# Mutating a minibinder against an Aeropyrum C2H2-type domain protein

The target, an Aeropyrum C2H2-type domain-containing protein or one domain of it: MAGSSIAARVARMAAFGEGLEEGDLSPHLAYAAAQVADLLKWETGVCPFCGRRLQSRRGYYIHLVRVHSGDIARLVDRVAERGASRRGL

The starting 66-residue minibinder: QESLEERVLRLFPRPSRSAQRWVAREIRRGRARGDEERIEEIPQLGEEFHGDDPAEWVARILAAQQ

Predicted starting complex, target first:
């Protein structure tokens, strides 16, 4: 449970609409993950990273975790970095 | 066709629905647990990510999640 990656947590939120699991994520990372999850949420079954059409929420979850965990982690980091540096704008 | 980065930028000025749900859950959970550090930390995200007043931002999110 504590070993779930941020990418796996985002994928679960995106595929199934669940909130974040409890964990030791910093508030900035957790908030960024929730922002990214909405971008990736299951709607049409088409993966926004590669265009692959997935037929089920579970298949979509597995695809995101197995194929795109690195992409998800990078997006979360990008969002978290922009939030953290916004002060003073 | 909008890239994923462009989608991220479009969301940046506003919390997504998933982010609003997370904020509401964490504030309510922090209140139930008496976790004063969490209750103080979460509102600061509104200022840091969106430039909003922390108290007003949280109040708006909690109201929207009713």
């Amino acid at each position: 449970m504590a070993g779930s990656s941020i990418a796996a947590r985002v994928a679960r939120m995106a595929a199934f609409g669940e909130g974040l699991e409890e964990g030791d994520l910093s508030p900035h990372l957790a908030y960024a993950a929730a922002q990214v999850a909405d971008l990736l949420k299951w709607e049409t079954g088409v993966c926004p990273f590669c265009g692959r059409r997935l037929q089920s929420r579970r298949g979509y979850y597995i695809h995101l975790v197995r194929v795109h965990s690195g992409d998800i982690a990078r997006l979360v980091d990008r969002v978290a970095e922009r939030g953290a540096s916004r002060r003073g704008l | 066709q909008e890239s994923l980065e462009e989608r991220v930028l479009r969301l940046f000025p506003r919390p997504s629905r998933s982010a609003q749900r997370w904020v509401a859950r964490e504030i309510r959970r922090g209140r139930a647990r008496g976790d004063e550090e969490r209750i103080e930390e979460i509102p600061q995200l509104g200022e840091e990510f969106h430039g909003d007043d922390p108290a007003e931002w949280v109040a708006r999110i909690l109201a929207a999640q009713q």

The site is largely helical. Binder helix 1 lies against target L39, L75, R78, V79 and R82. Helix 2 reaches from target D38 across Q35 and Y31 to the loop bearing L20 and E22. Helix 3 covers target P27, H28 and Y31, and helix 4 also meets Y31.

All structures and binding outcomes here are computational predictions, not experimental measurements. Each round mutates the working design, the best binder so far.

Round 1. W22Y/R29A/E48D alters a tryptophan resting on target L20, P27, A30 and Y31, an arginine paired with target E22, and a glutamate hydrogen-bonded to target H28. The modelled interaction gets much weaker, and no reliable binding mode emerges. A smaller ring, a lost charge pair and a shorter acid could each contribute.

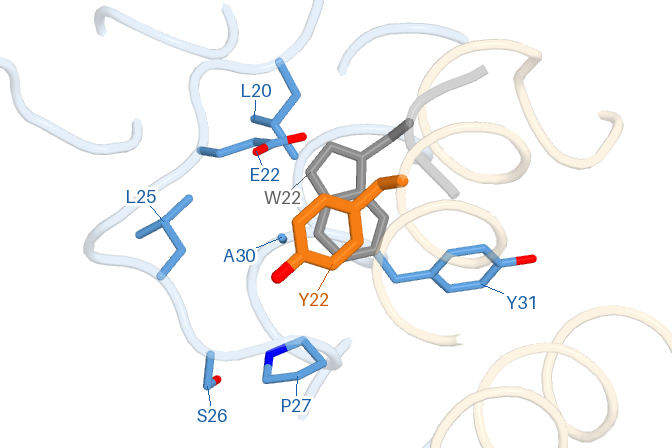
W22Y near target L20, P27, A30 and Y31, with the old side chain gray, the new one orange and target residues blue. These views use one predicted model apiece and draw its polar contacts as dashes; the text counts only contacts that most of the models share.

Round 2. L11N/F12N makes two loop residues polar: L11 touches target L39, and F12 touches target R82 and G83. The pair is predicted to be harmless but no improvement, so it is not kept. Both asparagines only graze target R82, while binder E48 gains a salt bridge to target R87, perhaps offsetting the lost packing.

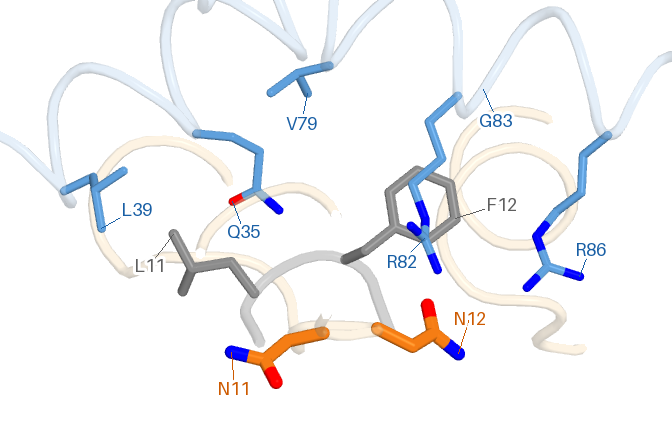
L11N and F12N with target L39, R82 and G83.

Round 3. F12N/W57F changes the same phenylalanine, along with the helix 4 tryptophan against target Y31. This is computed to be favorable and becomes the working design. N12 contacts target R82, and F57 stays on target Y31, suggesting that a smaller ring suffices there. Binder E48 again pairs with target R87, while V8 leaves target L39. Neither mutation can be credited alone.

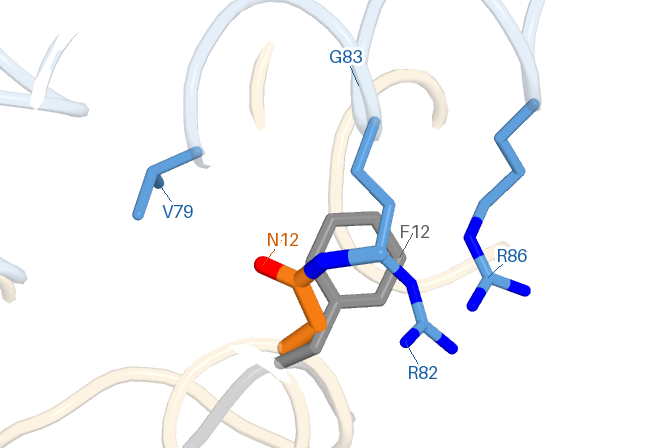
F12N with target V79, R82, G83 and R86.

Round 4. W22Y/E48D shrinks the ring on target L20, P27, A30 and Y31 and shortens the acid linking target H28 and R87. The calculation strongly disfavors it and cannot place the binder with confidence. Binder R29 is intact this time, so retaining that arginine is not enough to accommodate the pair.

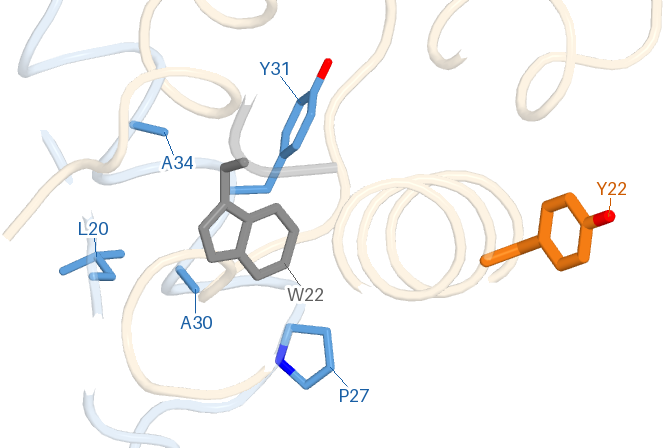
W22Y overlaid on the earlier pose, with target L20, P27, A30 and Y31.

Round 5. V8Y/W22K/E48Q changes those two positions differently and enlarges a helix 1 valine that touches target L75 and V79. The variant is expected to be a much weaker binder, with no dependable pose. Tyrosine may crowd helix 1, lysine lacks a flat packing face, and glutamine gives up the charge that complements target R87.

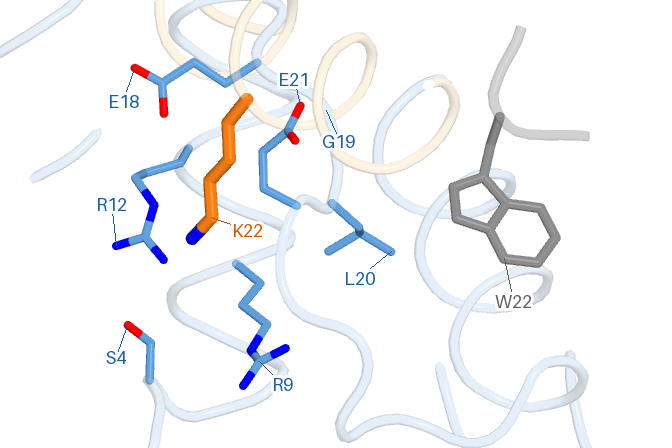
W22K overlaid on the earlier pose, with target E18, G19, L20 and E21.

Round 6. L9R/W22Y replaces a leucine that brushes target R82 and the tryptophan lying between target L20 and Y31. The combination is predicted to be very harmful. Its geometry is uncertain, but an arginine near target R78 and R82 could be repelled.

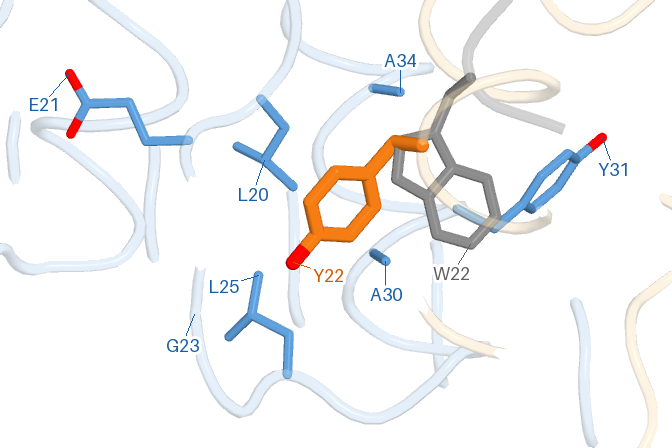
W22Y with target L20, A30, Y31 and A34.

Round 7. V8A/W22Y/E48D trims the valine on target L75 and V79, the ring beside target L20 and Y31, and the acid between target H28 and R87. The modelled interaction gets stronger, and all three are carried forward. A8 makes only light contact, and Y22 keeps target L20, A30 and Y31. D48 holds both partners and adds a backbone hydrogen bond with target R86, while binder R21 reaches the backbone of target G17. Only V8A separates this variant from round 4, so it makes the difference in this combination, possibly by letting the binder settle where the shorter side chains can reach.

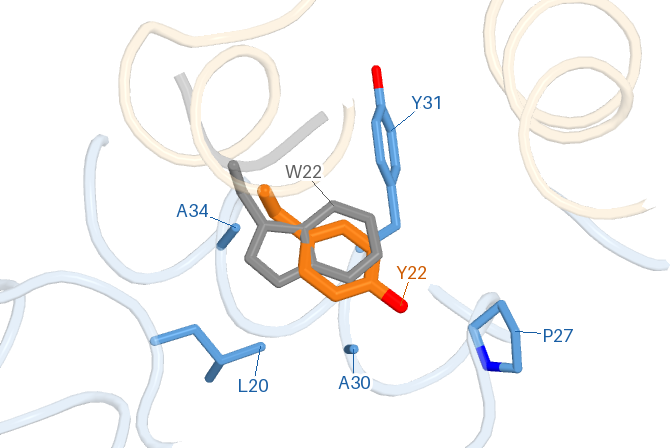
W22Y with target L20, P27, A30, Y31 and A34.

Round 8. R7Q/L9R/A19Q changes R7 on target L39, L9 on target R78 and R82, and A19 against target Y31 and Q35. The set is computed to be highly unfavorable, leaving no trustworthy contacts to inspect. As in round 6, a positive charge facing the target's arginines is a suspect, though it is not tested alone.

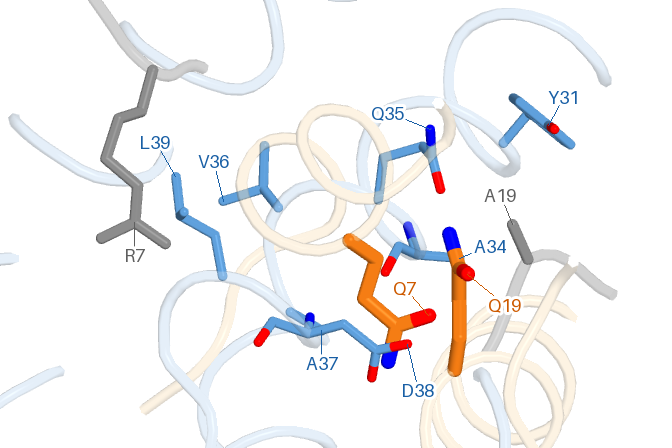
A19Q and R7Q overlaid on the earlier pose, with target Y31, Q35 and L39.

Round 9. E41W/L45T/F49S reworks helix 3. E41 touches target P27, L45 covers target P27, H28 and Y31, and binder F49 nestles among target H28, Y31, A32, V79, A80 and G83. Predicted binding falls sharply, and the binder finds no convincing position. Small polar side chains probably leave this hydrophobic patch unfilled, although the added tryptophan may also interfere.

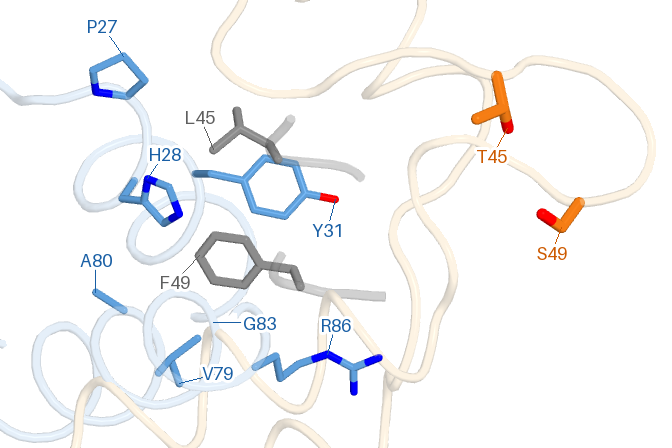
F49S and L45T overlaid on the earlier pose, with target P27, H28, Y31 and V79.

Round 10. L9R/L11P/R29A alters the leucine on target R78 and R82, another now on target R86, and the salt bridge to target E22. This variant is heavily disfavored by the calculation, with no settled pose. Charge repulsion, a loop constrained by proline and the missing ion pair are all plausible causes.

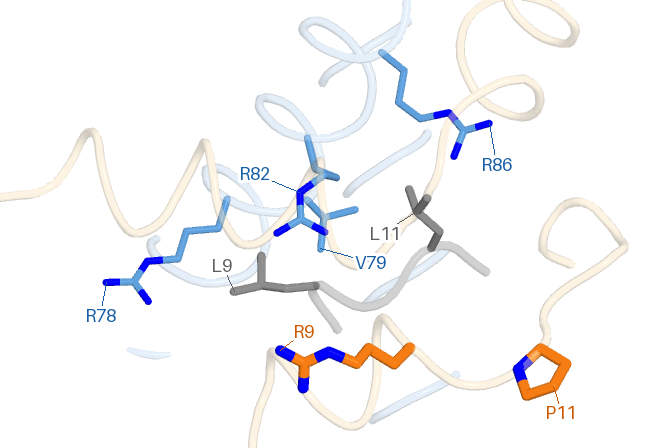
L9R and L11P overlaid on the earlier pose, with target R78, R82 and R86.

Round 11. S18R/A19N/I42F enlarges a serine hydrogen-bonded to target D38, the alanine on target Y31 and Q35, and an isoleucine on target P27. A far weaker binder is expected. The model offers no reliable arrangement, but the extra bulk may not fit, even though arginine could in principle pair with target D38.

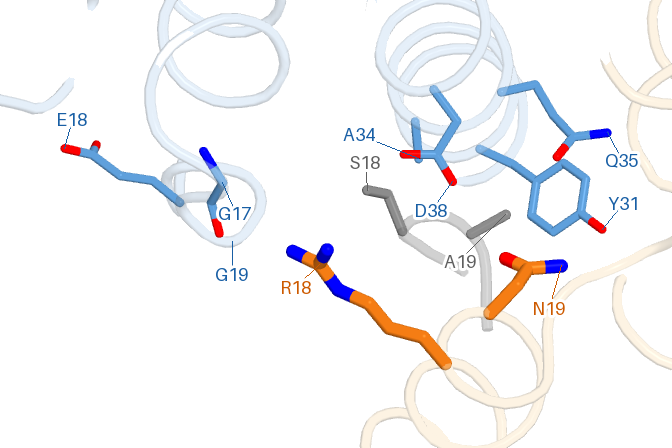
A19N and S18R overlaid on the earlier pose, with target Y31, A34, Q35 and D38.

Round 12. S16Q/G51W/F57Y changes a loop serine hydrogen-bonded to target A34, Q35 and D38, a glycine skimming target R86, and the ring on target Y31. Together they are predicted to be very harmful, and the complex is poorly defined. Glutamine may be too long for the serine's close bonds, or the other loop may need glycine's flexibility.

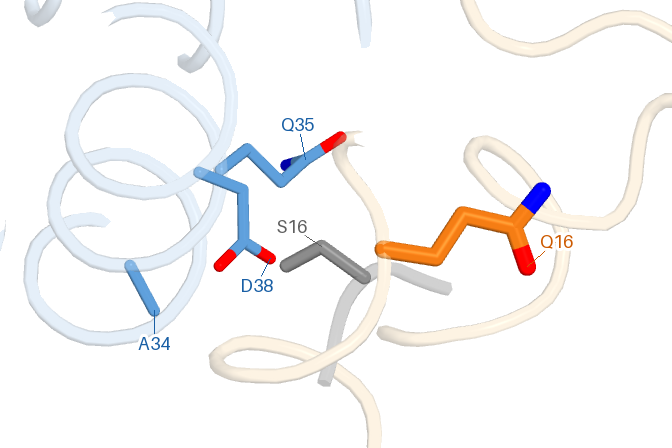
S16Q with target A34, Q35 and D38.

Round 13. A19Q/P43A/E47L changes the alanine on target Y31 and Q35, a helix 3 proline with no lasting target contact, and a glutamate just reaching target R86. The calculation favors the set, which becomes the working design. Q19 hydrogen-bonds to target Q35 and the backbone of target Y31, and also touches target A34. Target Q35 lets go of binder S16 and gains a backbone hydrogen bond with binder A8. The new bonds may explain the gain, but removing a helical proline could also help, and A19Q did not rescue round 8.

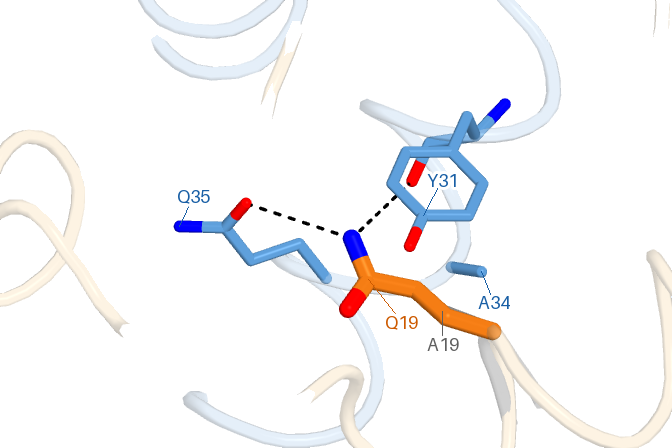
A19Q with target Y31, A34 and Q35.

Round 14. Q19V/D48E replaces the glutamine bonded to target Y31 and Q35 and lengthens the acid touching target H28 and R87. The modelled interaction gets far weaker. V19 preserves the packing but loses the hydrogen bonds, while E48 keeps its bond to target H28 and forms a salt bridge with target R87. Losing the amide seems the likelier cause, although the mutations are not separated.

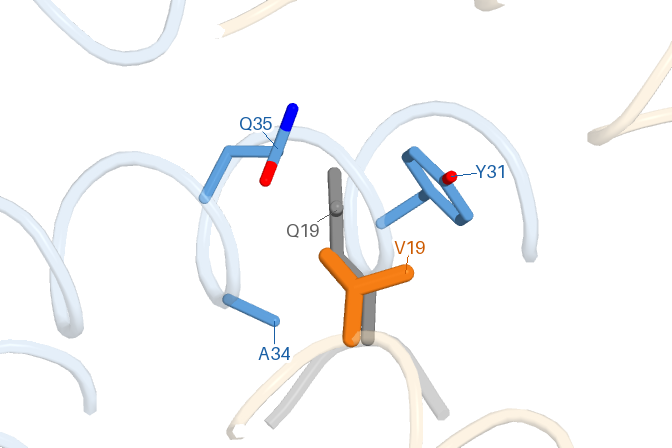
Q19V with target Y31, A34 and Q35.

Round 15. L9F/Y22A/R25P alters L9 on target R78, V79 and R82, Y22 on target L20 and A30, and R25, which bonds to the backbone of target L20. The result is computed to be very unfavorable, without a credible bound arrangement. Alanine removes aromatic packing, proline probably distorts helix 2, and phenylalanine may crowd helix 1.

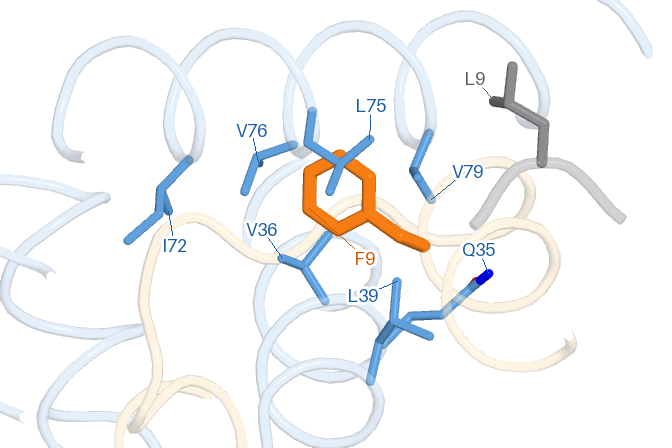
L9F overlaid on the earlier pose, with target L39, L75 and V79.

Round 16. P15L/R25V/H50Y changes a loop proline grazing target Y31, the arginine bonded to target L20, and a histidine hydrogen-bonded to target Y31. This is expected to be a much weaker binder. L15 and Y50 keep their predecessors' contacts, but V25 has no steady partner, and binder R29 loses its salt bridge to target E22. A loosened hold on that target loop is the likely reason.

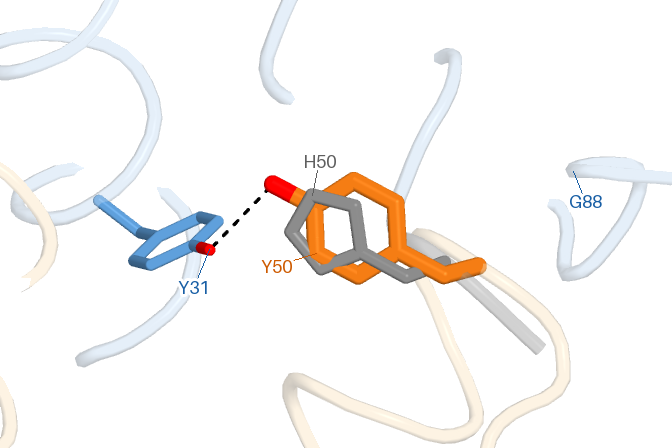
H50Y with target Y31 and G88.

The best design overall comes from round 13 and carries V8A/F12N/A19Q/W22Y/P43A/E47L/E48D/W57F. Its interface is confidently modelled, and it is predicted to be a far stronger binder than the starting design.

Final sequence: QESLEERALRLNPRPSRSQQRYVAREIRRGRARGDEERIEEIAQLGLDFHGDDPAEFVARILAAQQ

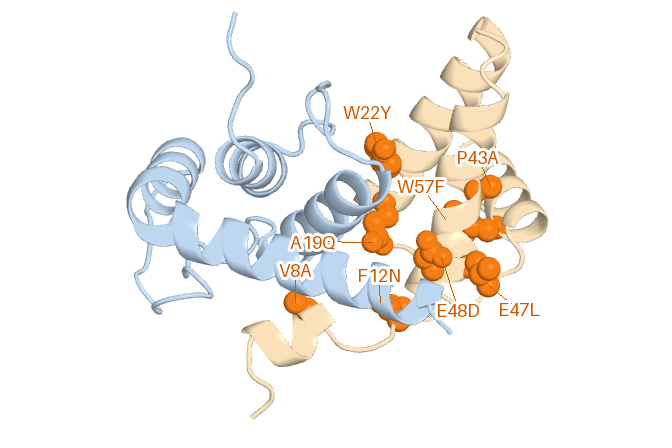
The final complex, with the target pale blue, the binder pale orange and side chains that differ from the start as orange spheres.

The predictions favor a binder that surrounds target P27, H28 and Y31 with hydrophobic and aromatic side chains, here binder V23, L45, F49, H50 and F57. On helix 1, they favor leucines at 4 and 9, against target L75 and V79 respectively. Binder position 22 appears to need a ring, and the Y22/D48 pair is favored only alongside the small A8.

Around this core, the favored polar contacts are small serines at 16 and 18 for target D38, glutamine at 19 for target Y31 and Q35, an acid at 48 for target H28 and R87, and arginines at 25 and 29 for target L20 and E22.

Because every round combines mutations, what to avoid is less certain. The calculations disfavor sets that put arginine at binder position 9, add bulk at 8, 16 or 18, place small polar residues at 45 and 49, or remove the arginines holding the target loop.